# A nanobody against a MoaD/ThiS family protein

A site that mixes greasy and charged side chains poses a chemical problem: a binder must cover the nonpolar surface without stranding charges away from water. On this MoaD/ThiS family protein from Candidatus Lokiarchaeota archaeon, the site spans strands and helices, with leucine, isoleucine and aromatic rings lying near lysines and glutamates. All structures and binding outcomes here are computed predictions rather than measurements.

Target sequence: MSKNKVIQKELIKDKIELEKKAENYINIIVKFLSAWPSAIGNDKTINLSVEKGTSIRELLDFFNEKYGDIFSQVRKKIIILLNSQHVTALDGLDTRVREKDKVVMFLPFEGG

Starting nanobody: QVQLQESGGGLVQAGGSLRLSCAASGTILEFKAVGWYRQAPGKEREFVATISPFDRTDYADSVKGRFTISRDNAKNTVYLQMNSLKPEDTAVYYCAVSEGIRGTNRDEYAYWGQGTQVTVSS

Backbone model:
Amino acid sequence: MSKNKVIQKELIKDKIELEKKAENYINIIVKFLSAWPSAIGNDKTINLSVEKGTSIRELLDFFNEKYGDIFSQVRKKIIILLNSQHVTALDGLDTRVREKDKVVMFLPFEGG
Amino acid sequence: QVQLQESGGGLVQAGGSLRLSCAASGTILEFKAVGWYRQAPGKEREFVATISPFDRTDYADSVKGRFTISRDNAKNTVYLQMNSLKPEDTAVYYCAVSEGIRGTNRDEYAYWGQGTQVTVSS
């Protein structure tokens, strides 16, 4: 009797905690368009779950840690579009992403 | 919805080996922290192993050198290779997956599987 009520209470608590965690995350799409180093991949599309309020800078930090020096060497050259708009027309790297946002990242031509 | 399916448990003699699998749907494990926990009867659930989105691994002292966590992103699956099994390893083993890409804190998993029984006889 009291065991059944305790179990039900713990299940409700676990569900509430899971719903609270899910509310703190959003799903975005990230695409590495065109000429990227092979370890990262060309035309790669990734579905990511990130915390609400995640900035473009924080996304770059994540990929920098995941891909290491290959990413860090090109990081300052990356052109970033958020829903087809260049982030420099928004808040730059401090631009925050939202549910179902599409983040396209590509590298410009290198001139001598 | 995220669903996790553990498999590979069973009965094995001491000194033997088992490989547990955690297959996921509704999430991509490549960009998640994934962990293994275990719970023996009458004991609290304890940490066994974790693998970060960056492929950094960590193990409980009791299993270091015997267990190996690994990831197969093509199959969206994480494995726990358990060698040199001891009766003390007898437990229900659970896989757990983080919600987002951040934090590989081994106490902050959002999703848990149903568990798979591992029984090691002497």

Numbering is sequential along each chain, not by an antibody scheme. Mutations are always in the nanobody. Each mutant is built on and compared with the incumbent, the best design so far, which changes only where stated.

## CDR3 and CDR1 along the target's strands

With I101R, in CDR3, predicted binding is reduced. The isoleucine lies against target L48, V50 and F62, and its backbone hydrogen-bonds to that of target S49. The arginine mutant cannot be placed reliably, plausibly because a long, charged side chain suits this nonpolar patch poorly.

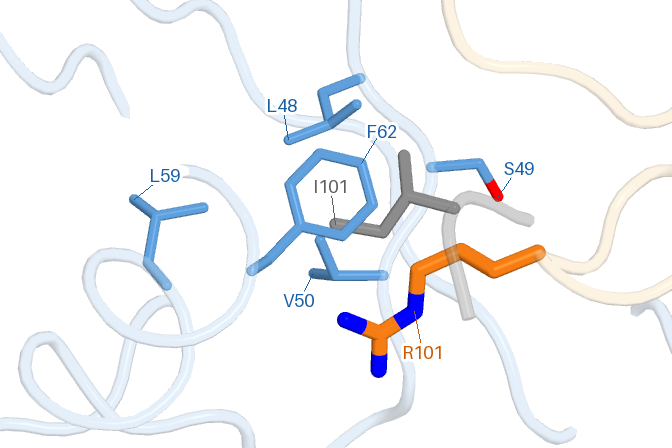
I101R beside target L48, S49, V50 and F62, with the old side chain gray, the new one orange and target residues blue. Each close-up shows one of several predicted models, with close polar atoms joined by dashes; the discussion ignores those that don't recur across predictions.

F31L/A110S sends predicted affinity sharply down. F31, in CDR1, nestles among target I46, L48, F62 and K66, whereas A110, in CDR3, only grazes target L18. No dependable complex emerges. Loss of the ring is the likelier cause, though the mutations are not separated.

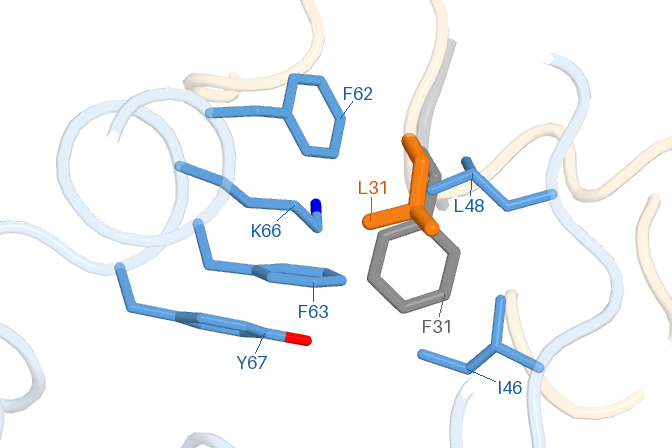
F31L among target I46, L48, F62 and K66.

Predicted binding is greatly reduced by E30K. This CDR1 glutamate forms a salt bridge with target K44 and rests against target K66. A lysine would bring positive charge to both, which may explain why the mutant finds no convincing position.

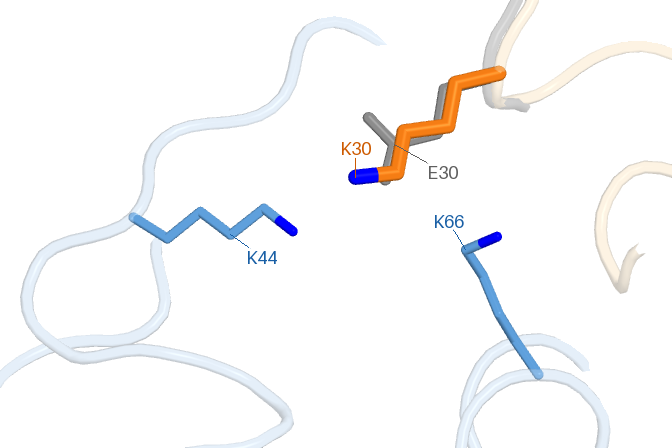
E30K, overlaid on the earlier pose, with target K44 and K66.

For I28T, also in CDR1, predicted affinity rises. Neither residue touches the target consistently, so the contacts do not explain the gain. This mutant becomes the incumbent.

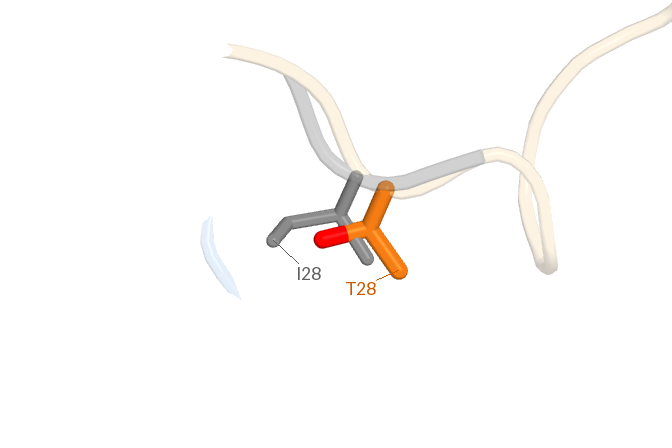
I28T, with no target residue close enough to draw.

## Around the target's F62 helix

R56G/Y111V leaves predicted binding reduced. CDR2's R56 pairs with target E65, and CDR3's Y111 leans on target L18. Neither smaller replacement keeps a steady contact, and binder E99 loses a hydrogen bond to target S49. Either mutation could be responsible.

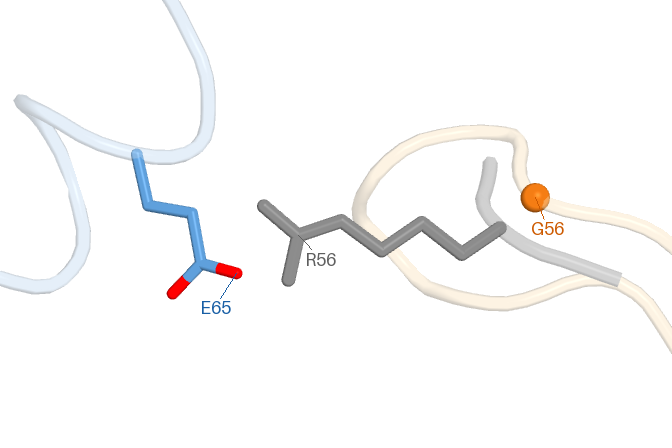
R56G beside target E65.

Predicted affinity falls with F54L, in CDR2. Leucine meets the same target residues as phenylalanine: F62, E65 and K66. A broad, flat ring may cover this helix face better, but the contacts alone show no difference.

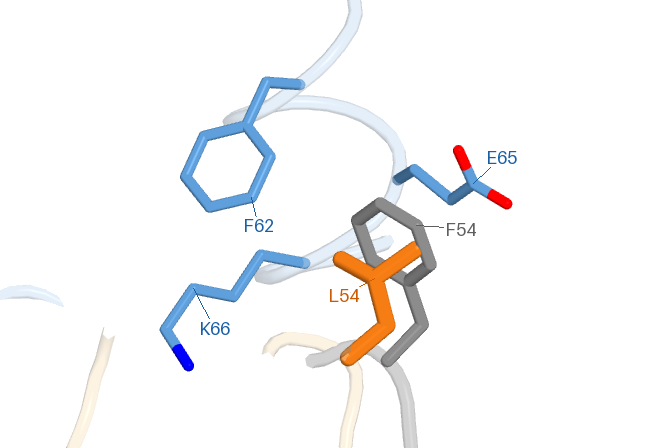
F54L against target F62, E65 and K66.

F31R/R102G brings a steep fall in predicted affinity. F31 gives up its largely nonpolar seat, CDR3's R102 had only brushed target E58, and the model no longer settles on a complex. A charge beside target I46 and L48 is a plausible culprit, although glycine could also loosen the loop.

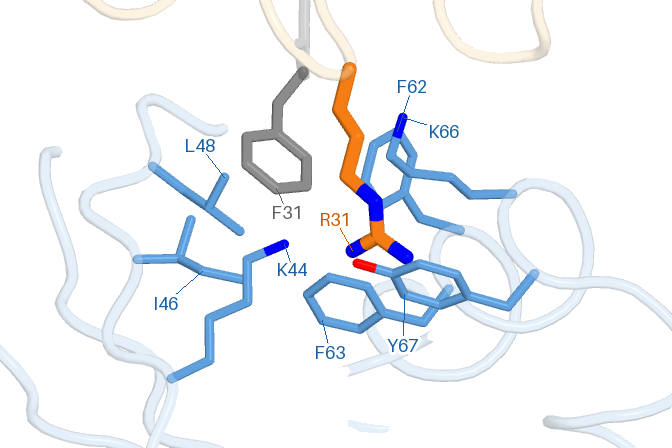
F31R, overlaid on the earlier pose, among target I46, L48, F62 and K66.

## The flank of CDR3

With Y109Q, predicted binding is improved. The tyrosine scarcely reaches target K21, and the glutamine has no steady partner. The nanobody shifts, however: backbone hydrogen bonds from binder E99 and I101 to target S49 give way to ones from binder I101 and R102 to target E51. The gain may come from this repositioning, and Y109Q joins I28T in the incumbent.

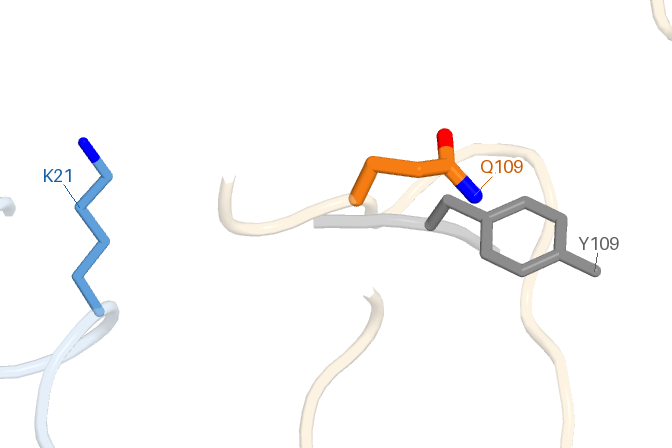
Y109Q near target K21.

## The loops surrounding target F62

Predicted affinity falls steeply with P53L. This CDR2 proline sits against target F62, while its backbone hydrogen-bonds to target K66. With leucine, the placement becomes uncertain. Proline's compact ring may fit the space or hold the loop in shape.

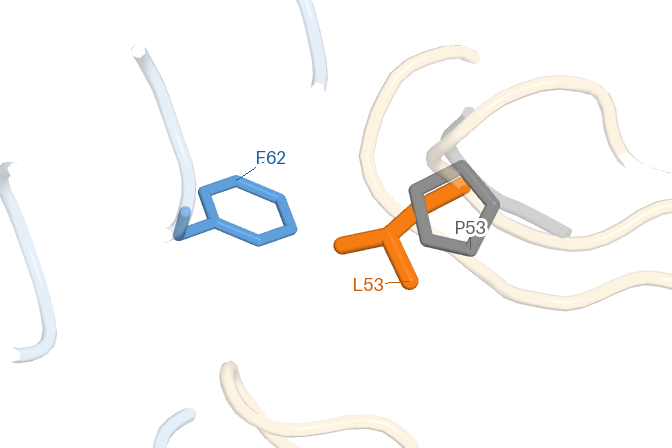
P53L, overlaid on the earlier pose, beside target F62.

P53V/R102K leaves predicted binding much reduced. Valine keeps proline's contacts, but lysine trades arginine's salt bridge with target E58 for one with target E51 and drops the backbone bond to E51. The pose shifts, and binder I101 returns from target E51 to S49. Similar partners evidently do not guarantee a similar fit, and neither mutation can be blamed alone.

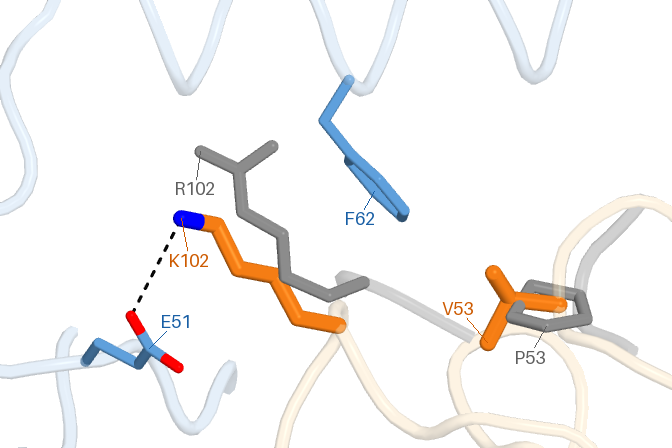
P53V/R102K with target E51 and F62, the old binder overlaid on the new pose.

For E30Y/I101N, predicted affinity falls a long way. Tyrosine removes the charge that pairs with target K44, and asparagine puts a polar amide where isoleucine covered target L48, V50 and F62. Either might account for the lack of a trustworthy complex.

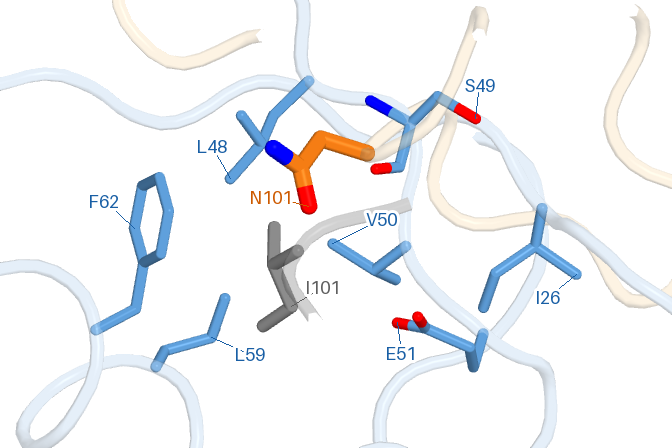
I101N, overlaid on the earlier pose, near target L48, V50, E51 and F62.

E30L/F54W also leaves predicted binding strongly reduced. Leucine cannot replace the salt bridge to target K44, and tryptophan adds bulk where phenylalanine met target F62, E65 and K66. No clear pose results. Because E30 changes too, this says little about tryptophan itself.

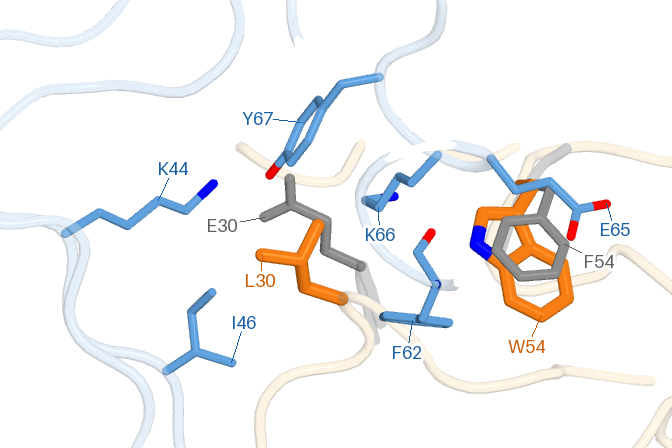
E30L/F54W, overlaid on the earlier pose, with target K44, F62, E65 and K66.

A large fall in predicted affinity follows F31H. In this incumbent, F31 touches target K44, I46, L48, F62, F63 and K66, whereas the histidine mutant has no reliable placement. Histidine is aromatic but smaller and more polar, so this single mutation suggests that a ring alone is not enough.

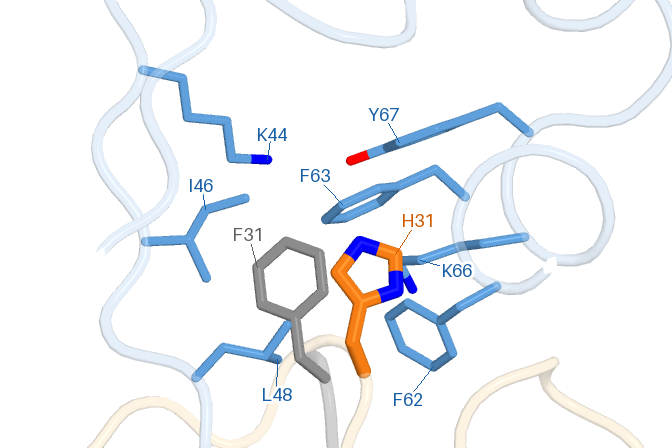
F31H, overlaid on the earlier pose, among target I46, L48, F62, F63 and K66.

## CDR3 beside target L18 and Y25

Predicted affinity rises with E99L/E108R, both in CDR3. E99 lay against target Y25 and hydrogen-bonded to target S49; leucine instead contacts target L18, K21 and Y25. E108's hydrogen bond to Y25 disappears, and arginine finds no steady partner.

The pose shifts as well. Binder I101 swaps target E51 for backbone pairing with S49, binder R102 reaches target F62 and E65, and binder F31 leaves target K44 and F63. Leucine plausibly suits its nonpolar neighbours better than a carboxylate does, but the credit belongs to the pair. Both mutations enter the incumbent.

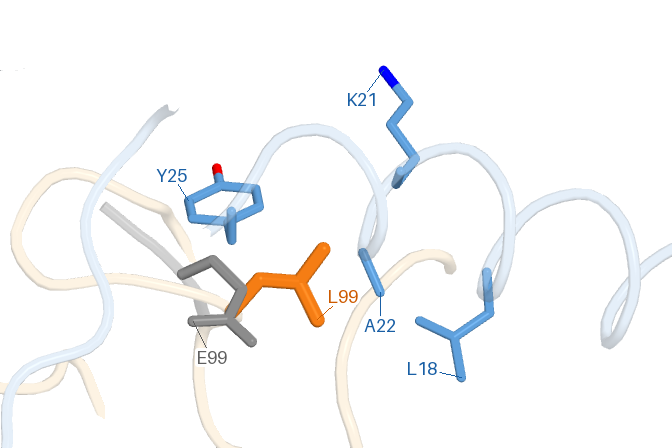
E99L with target L18, K21, A22 and Y25, the old binder overlaid on the new pose.

## CDR2 and CDR3 across the helices and strands

With F54L/Q109Y, predicted binding is heavily reduced. Leucine keeps target E65 and K66 but loses F62, as does binder R102. Q109, which now rests on target K21, becomes a tyrosine without steady contact. New contacts from binder E30 to target K66 (a salt bridge) and from binder L99 to target A22 do not appear to compensate.

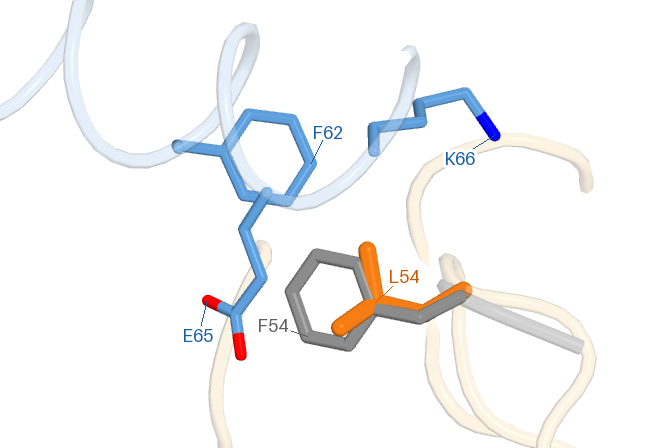
F54L beside target F62, E65 and K66.

Predicted affinity falls markedly for I101T/Y111F. Threonine retains target L48, F62 and the S49 backbone bond but no longer reaches V50, and binder R102 comes off F62. Phenylalanine keeps tyrosine's contact with target L18. Thinner nonpolar cover at 101 is a reasonable explanation, though the missing tyrosine hydroxyl could also matter.

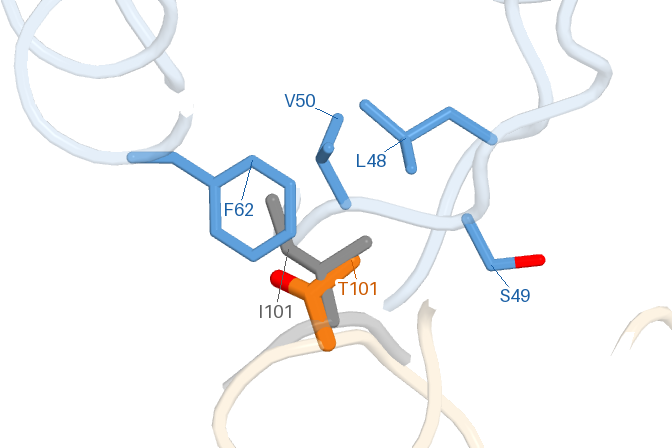
I101T with target L48, S49, V50 and F62.

F54L alone, on this incumbent, leaves predicted binding greatly reduced. Leucine again loses target F62. Binder R56 also loses its salt bridge to target E65 and binder I101 leaves target L48, although binder E30 gains a salt bridge to target K66. F54L thus suffices for a large loss without Q109Y, and it costs more here than on the earlier incumbent.

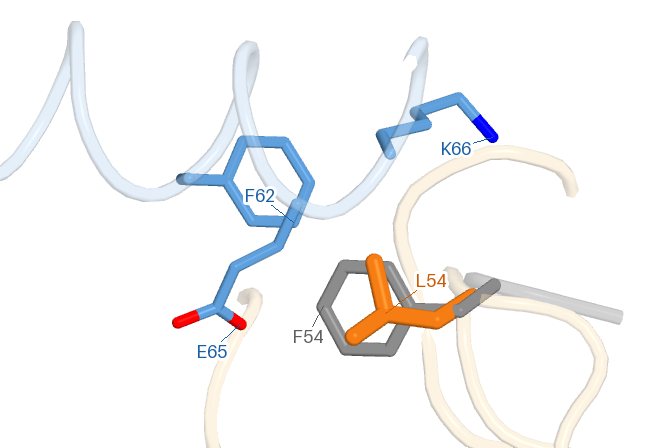
F54L against target F62, E65 and K66.

S98L, in CDR3, makes predicted affinity fall sharply. Serine has no steady target contact, while leucine touches target Y25, but in a different pose. The added bulk may disturb the arrangement that serves the rest of the interface.

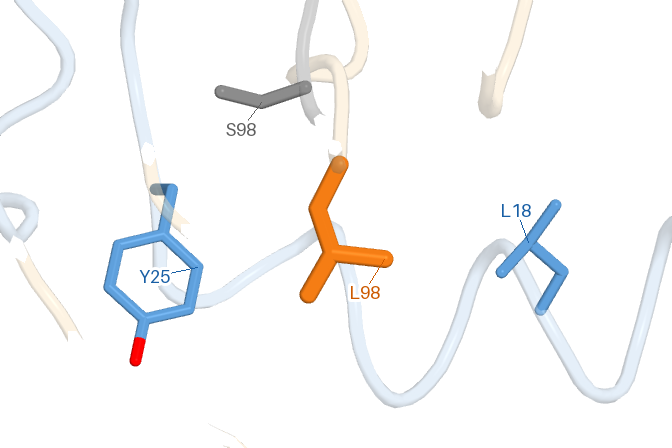
S98L near target L18 and Y25, the old binder overlaid on the new pose.

## The whole interface

The best design carries I28T/E99L/E108R/Y109Q. Its predicted binding is greatly improved over the start, although the modelled interface is only moderately confident.

Final nanobody: QVQLQESGGGLVQAGGSLRLSCAASGTTLEFKAVGWYRQAPGKEREFVATISPFDRTDYADSVKGRFTISRDNAKNTVYLQMNSLKPEDTAVYYCAVSLGIRGTNRDRQAYWGQGTQVTVSS

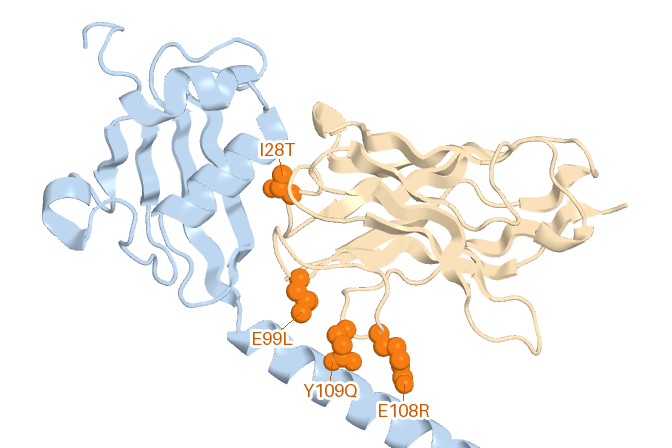
The final complex, with the target pale blue, the binder pale orange and side chains that differ from the start as orange spheres.

## What this target wants

The predictions favor a nonpolar core built around target F62 and the neighbouring strand. On the binder, that means phenylalanine at 31 against target I46 and L48, proline at 53 and phenylalanine at 54 against the helix, and isoleucine at 101 over target L48 and V50, with its backbone paired to S49.

At the rim, they favor complementary charges, most clearly glutamate at binder 30 facing target K44. Arginines at 56 and 102 pair with target E65, and leucine at 99 and tyrosine at 111 cover the target's L18 region, though these were changed only alongside other mutations. Threonine at 28 and glutamine at 109 are favored for reasons that may be indirect, while arginine at 108 has no demonstrated role of its own.

The changes to avoid, on these predictions, are polar or charged side chains at binder 31 and 101, a positive charge at 30, and leucine at 53, 54 or 98.